Shaping a minibinder against a DUF5655 domain-containing protein

This mostly helical site on a DUF5655 domain-containing protein posed a problem of mixed chemistry. Nonpolar side chains, which favor burial, lay among charged and polar groups, which need new partners when a binder displaces their water. All structures and binding effects described here were computed, and none was measured in an experiment.

The target sequence: MATMDKALETQLNNIEQRSGQTLQALSHIVLSSEAQKHGELVKMLKSDHGLGHGDANVVVHYAKKSGAFATDDAESESQAFQRIYVDKKQHLLPIHQQISKALANLGEFETAPKKANISYRRRKQFCLVGPATNTQVELGLNVKQLPDSPRLKALAAGQMCNYKVRIADVSEVDSELITWLQAAYDAAK

The 64-residue starting minibinder: SREEILRAFKNFLRRKGVSEMTLFIVEYLFGLYMAGREDNEDEDSRNLWRVFLENYREFLKAQQ

The two are predicted to dock like this:
């Protein structure tokens, strides 16, 4: 177990004990606040809910990362993988795992697991990934303009994504695909 | 650059199995470190800071 995760887990548990509120309740307070800036949210938790500065800081970060709908949706990317990639689609999991690895190198983002795919978001969704068939994983990309490629299918205006790409093998998570992922990521800032 | 170093450090931590939630906190701690500040407001924060520094030093050694 990573020592960083254990240190944070310990503090989160202590926050619940010290505040008398669950992390879910504290997260709701943060996400329901009219304040948007980190410092304002920290101040609110200290003044209105009696948290110490370190605790308030951690709670704000926790709430923003976990999102407003973090019920059983505390579902991690790994848990979503186990739910989505079952039966005839199980062999596709390594492809999505490789995509996830590439996404991790782009910078900050949130994951939002859905019923059959996973949304990757900054200020807005930049990529949507999941199985499209029993043999292919599909990536939806939110970026207005990419160079032409036989691998890219431009989607009509009003669709959830601007482009889609279907791949069937881990080797297709290549420098070209990563370049497109970076472009979509940058566009979602 | 600062952004490049942070990205590499986060990837180092990901390879060690550190969660995305914790990596989000690491960005805050990295910002303090680069500004020459510390997170020592309370016992839990000091403990998290100590673990952050241990991992960052390990990362720097791995870059040699």
């Amino acid at each position: 177990m990573a020592t960083m995760d254990k240190a944070l887990e310990t503090q989160l548990n202590n926050i619940e004990q010290r505040s008398g509120q669950t992390l879910q309740a504290l997260s709701h307070i943060v996400l329901s606040s009219e304040a948007q800036k980190h410092g304002e949210l920290v101040k609110m938790l200290k003044s209105d809910h009696g948290l110490g500065h370190g605790d308030a800081n951690v709670v704000v970060h926790y709430a923003k990362k976990s999102g407003a709908f973090a019920t059983d949706d505390a579902e991690s990317e790994s848990q979503a993988f186990q739910r989505i990639y079952v039966d005839k689609k199980q062999h596709l999991l390594p492809i999505h795992q490789q995509i996830s690895k590439a996404l991790a190198n782009l910078g900050e983002f949130e994951t939002a697991p859905k019923k059959a795919n996973i949304s990757y978001r900054r200020r807005k969704q930049f990529c949507l990934v999941g199985p499209a068939t029993n043999t292919q994983v599909e990536l939806g990309l939110n970026v207005k303009q990419l160079p032409d490629s036989p691998r890219l299918k431009a989607l009509a205006a009003g669709q959830m994504c601007n482009y889609k790409v279907r791949i069937a093998d881990v080797s297709e998570v290549d420098s070209e695909l990563i370049t497109w992922l970076q472009a979509a990521y940058d566009a979602a800032k | 650059s600062r952004e490049e170093i942070l990205r590499a450090f986060k990837n180092f931590l990901r390879r060690k199995g550190v969660s995305e939630m914790t990596l989000f906190i690491v960005e805050y701690l990295f910002g303090l470190y680069m500004a020459g500040r510390e997170d020592n407001e309370d016992e839990d924060s000091r403990n998290l800071w100590r673990v952050f520094l241990e991992n960052y030093r390990e990362f720097l050694k791995a870059q040699q």

The binder's second helix lay against target M4, D5, L8 and residues between N57 and S66. Its third helix covered target M4 and A7, and the loop between these helices reached target R18. Each trial was compared with the parent sequence, the best design up to that point.

Trial 1 combined F24Y, at a second-helix residue resting on target H61 and K65, with N40T and E43P, at loop positions without steady target contact. The variant was predicted to bind better and became the parent sequence. Y24 kept the same partners, binder L13 and V26 reached target M4, and binder D42 no longer sat near target D55. Reduced charge repulsion or a stiffer loop may have helped, but no mutation could be credited alone.

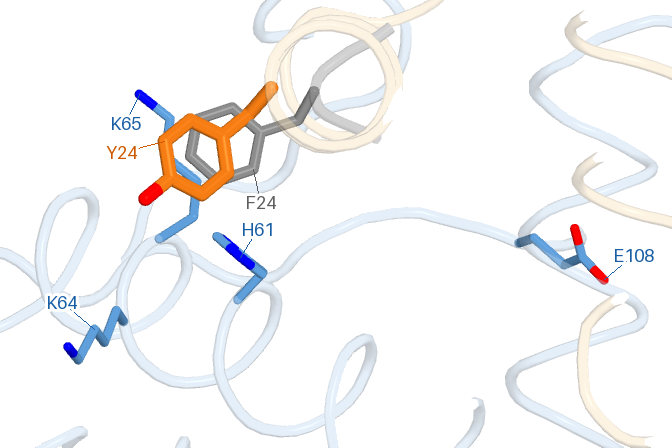
F24Y, with the old side chain in gray, the new in orange, and target H61, K64, K65 and E108 in blue. The close-ups each come from a single predicted structure, whose polar contacts are dashed; the text counts only contacts that most of the models share.

Trial 2 made Y28W in the second helix, where tyrosine lay against target N57 and H61 and hydrogen-bonded to N57. This mutation was computed to be favorable and was carried forward. Tryptophan touched both residues, added target V58 and hydrogen-bonded to H61 instead. Its larger ring probably buried more surface while still offering a hydrogen-bond donor.

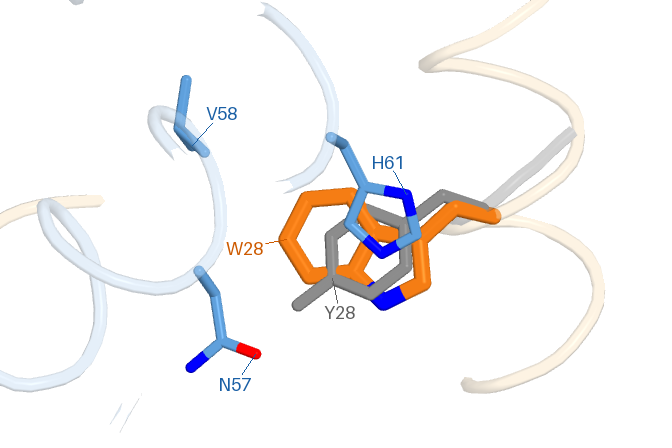
Y28W beside target N57, V58 and H61.

Trial 3 tested M21I, at a second-helix methionine nestled against target Y62, K65, S66 and F69. Predicted binding was essentially unchanged, and methionine stayed. Isoleucine lost only F69, suggesting that this contact was dispensable.

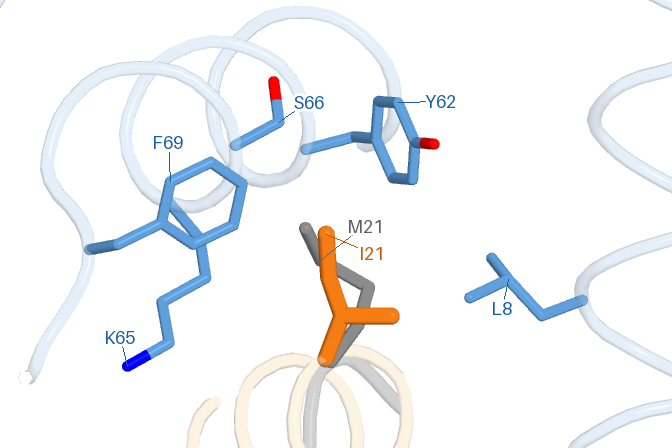
M21I near target Y62, K65, S66 and F69.

Trial 4 introduced Y24R, F52V and E54M. Y24 had leaned on target H61 and K65, while in the third helix F52 met target M4 and E54 grazed target M1. The variant was predicted to bind far worse. Arginine kept only K65, valine still met M4, and methionine found no steady partner. Trading a ring on H61 for a positive charge beside lysine was one plausible cost.

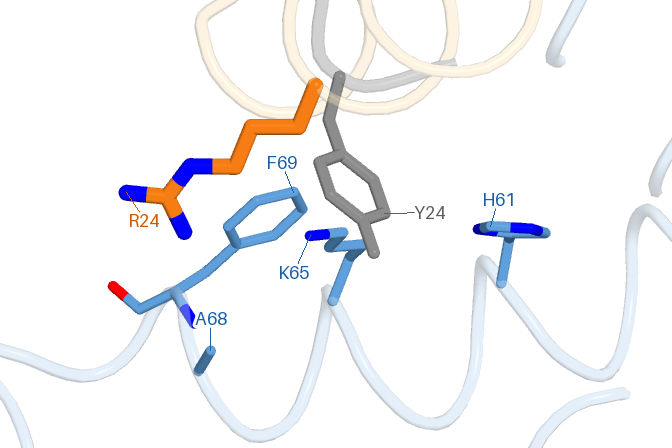
Y24R near target H61, K65, A68 and F69.

Trial 5 brought together V18A, M21D and V51L. V18 had touched target M4, M21 the patch around target Y62, and V51 target A2, M4 and A7. The set was computed to be highly unfavorable. No reliable binding arrangement emerged, so contacts could not explain the result, although burying aspartate in place of methionine would likely be costly.

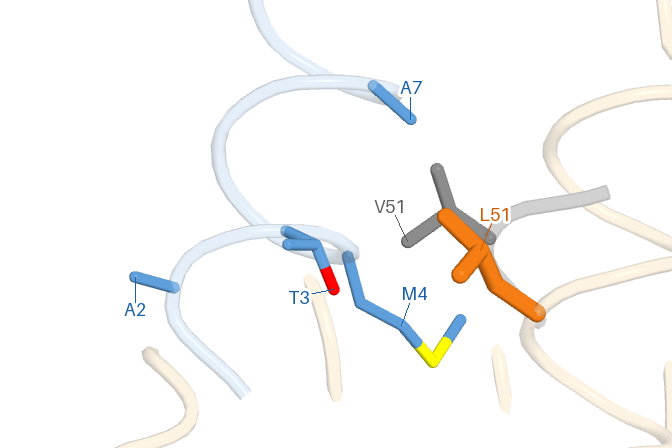
V51L beside target A2, T3, M4 and A7.

Trial 6 paired D44F with N47E. Loop residue D44 had formed a salt bridge with target R18 and hydrogen bonds to the backbone of target G54 and D55, while N47 only brushed target A7 and T10. The pair was predicted to bind much more weakly. Phenylalanine merely lay against R18, and glutamate grazed target A2. Losing the aspartate's polar network was the likeliest cause.

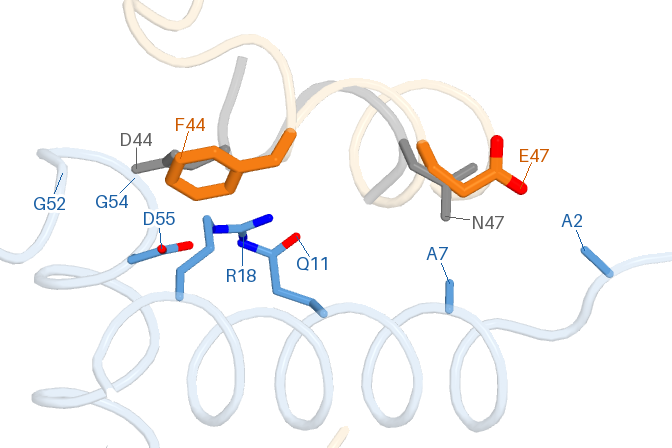
D44F and N47E with target A2, A7, R18, G54 and D55.

Trial 7 made D44E, within that same network, and L48F, at a third-helix leucine resting on target A7. This variant was predicted to bind worse. Phenylalanine added target L8 and Q11, but glutamate lost the salt bridge and the bonds to the target backbone while staying near the like charge of target D55. Side-chain length therefore seemed to matter at position 44, though the bulkier F48 might also have contributed.

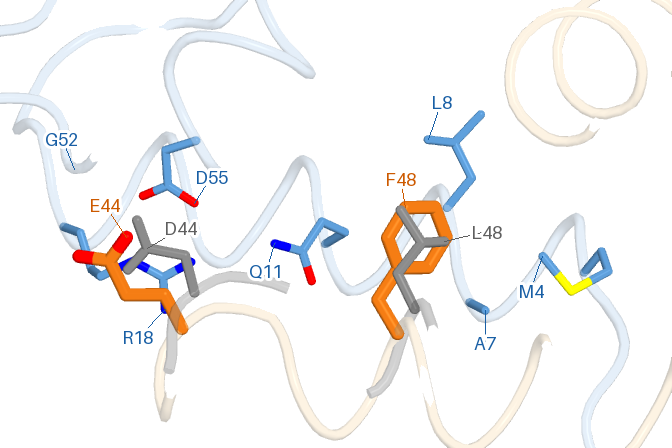
D44E and L48F with target A7, L8, Q11, R18 and D55.

Trial 8 tested L29R and E58N, at residues that had only skimmed target M4 and M1, respectively. Together they were computed to be unfavorable. Arginine scarcely reached target Q11 and V58, and asparagine had no steady contact. Binder W28 lost target V58 and its hydrogen bond to target H61, so the arginine may have disturbed its neighbor.

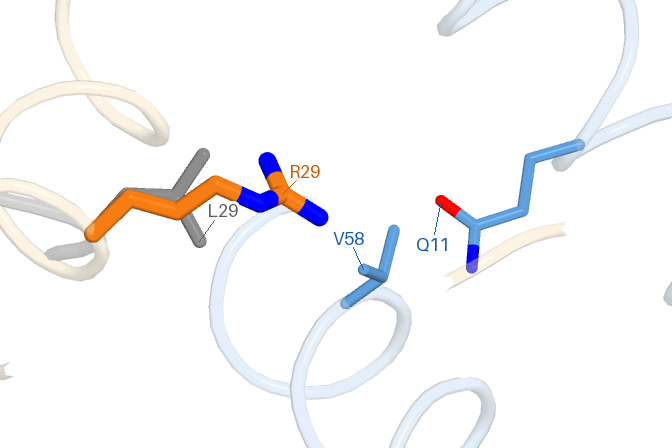
L29R near target Q11 and V58, with the old binder overlaid on the new pose.

Trial 9 combined V18K, S19R and W28L. V18 had contacted target M4, S19 had hydrogen-bonded to target D5, and W28 had covered target N57, V58 and H61. The design was predicted to bind far worse. It could not be placed on the target with confidence, so the loss of the serine hydroxyl or the large ring remained only a possible explanation.

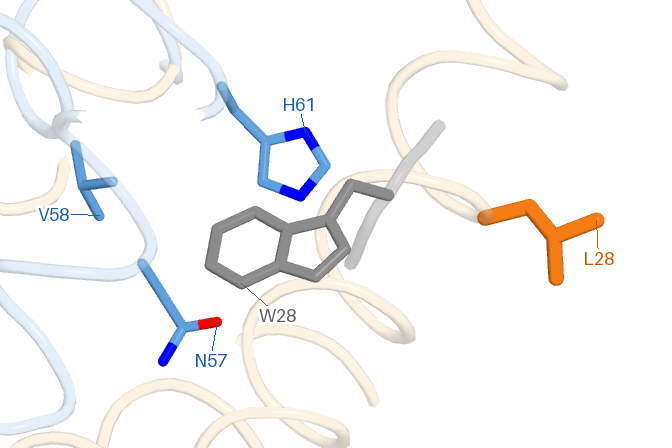
W28L near target N57, V58 and H61, with the variant overlaid on the earlier design's pose.

Trial 10 made M21A and L48I, at residues that had met the target's Y62 patch and A7, respectively. These mutations were computed to be strongly unfavorable. The binder shifted: alanine only grazed target L8, isoleucine settled against L8, and binder Y24 and I25 left target H61. Since isoleucine had been tolerated at position 21, alanine was perhaps too small to seat the helix.

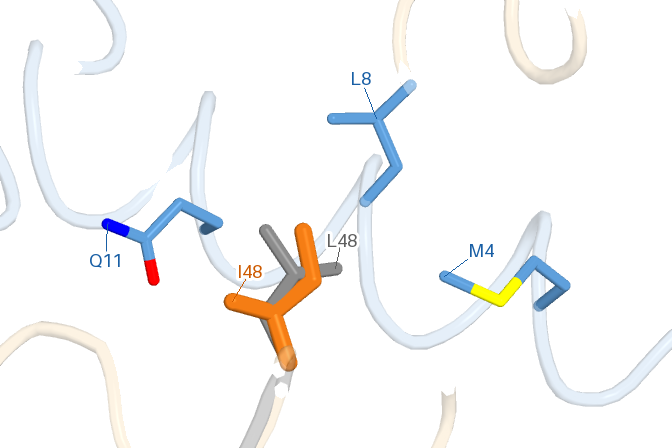
L48I near target M4, L8 and Q11, with the old binder overlaid on the new pose.

Trial 11 introduced Y24T, L29K and E54P. Y24 had rested on target H61 and K65, whereas L29 and E54 made only glancing contacts. The variant was predicted to bind more weakly. Threonine retained only K65, the other new residues had no steady partners, and binder W28 and D44 lost hydrogen bonds. Both the missing ring and a proline within the third helix could have been responsible.

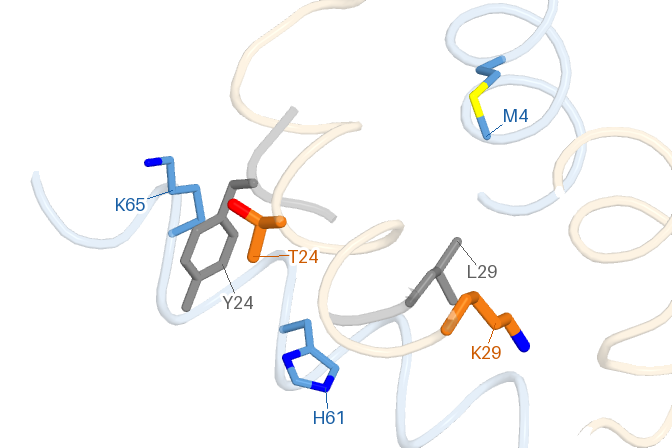
Y24T and L29K with target M4, H61 and K65.

Trial 12 tested N55H, at a third-helix asparagine hydrogen-bonded to the backbone of target A2. The mutation was computed to be roughly neutral and was not kept. Histidine lay against target T3 and M4 instead, and that packing may have offset the lost bond.

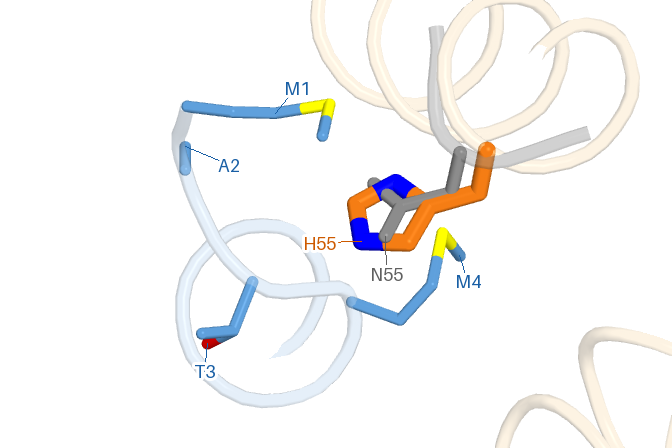
N55H beside target M1, A2, T3 and M4.

Trial 13 joined Y24K and W28Y, at the rings against target H61, with V51A, at the valine touching target A2, M4 and A7. The combination was predicted to bind much worse. Lysine hardly reached H61, tyrosine lacked the contact with target V58 and the hydrogen bond to H61, and alanine only brushed the target. Packing losses on both helices probably added up.

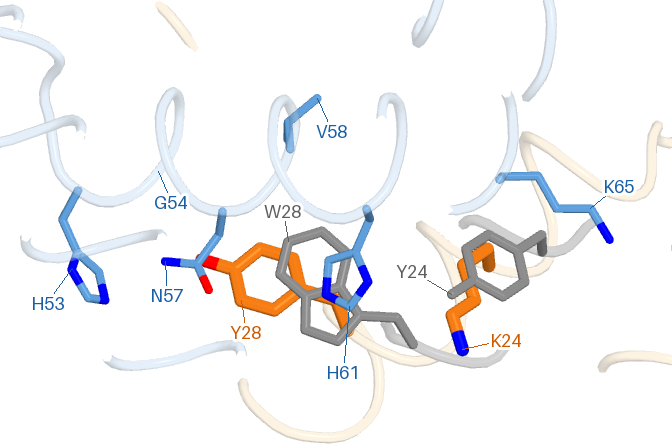
W28Y and Y24K with target N57, V58, H61 and K65.

Trial 14 paired T22S with D39N. In the second helix, T22 had touched target M4 and D5 and hydrogen-bonded to D5, while loop residue D39 grazed target H53. The variant was predicted to bind more tightly and became the parent sequence. Both new residues kept the old contacts, and some packing was lost elsewhere, so contacts did not explain the gain.

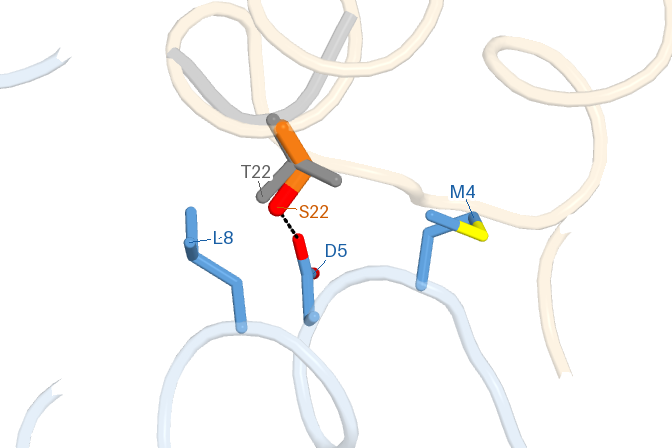
T22S beside target M4, D5 and L8.

Trial 15 made K16T, D44T and E58R. K16 had no steady partner, D44 held target R18 and the backbone of target G54 and D55, and E58 skimmed target M1. This set was computed to be unfavorable. T16 still lacked a partner, and R58 settled against M1. T44 kept the bond to G54 but lost the salt bridge and the bond to D55, again suggesting a preference for aspartate.

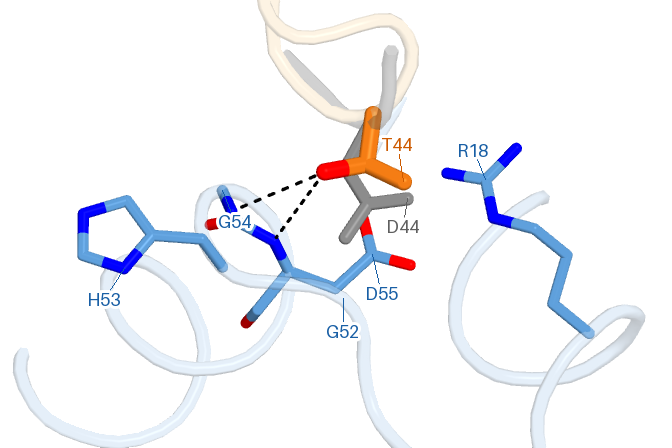
D44T near target R18, G54 and D55, with the old binder overlaid on the new pose.

Trial 16 applied N55H to the updated parent sequence, whose asparagine still bonded to the backbone of target A2. This time the variant was predicted to bind worse. Histidine touched target M4 and bonded to its backbone, while binder F52 lost contact with M4. Histidine may have displaced that packing, a reminder that a mutation's effect can depend on its background.

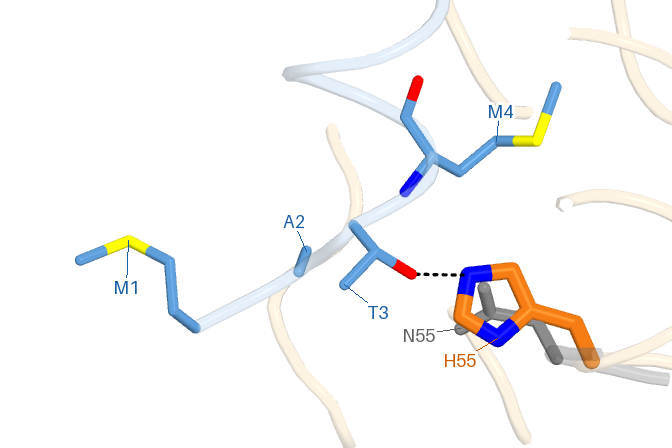
N55H with target M1, A2, T3 and M4.

The best design came from trial 14 and carried T22S, F24Y, Y28W, D39N, N40T and E43P. It was predicted to bind far better than the starting minibinder, with a confidently modelled interface.

Its sequence: SREEILRAFKNFLRRKGVSEMSLYIVEWLFGLYMAGRENTEDPDSRNLWRVFLENYREFLKAQQ

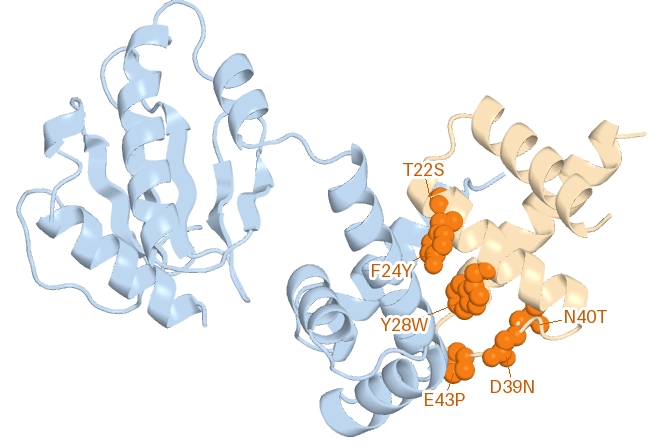
The whole final complex, with the target in pale blue, the binder in pale orange and side chains that differ from the start as orange spheres.

Overall, the predictions favored a binder with tryptophan at position 28, against target N57, V58 and H61, and this was the only gain traced to a single mutation. Combined mutations also pointed to an aromatic ring at 24 against target H61 and K65, a sizeable nonpolar side chain at 21 against target Y62, and aspartate at 44 linking target R18 with the backbone of G54 and D55. In the favored design, binder S19 and S22 offered hydroxyls to target D5, and binder N55 bonded to the backbone of target A2. The nonpolar binder residues I25, V26, L48, V51 and F52 covered target M4, A7 and L8.

The predictions disfavored variants with a charged or tiny residue at 21, no ring at 24, a smaller side chain at 28, a positive charge at 29, or any tested replacement for aspartate at 44. Each of those changes came with other mutations, so their individual costs remained inferences.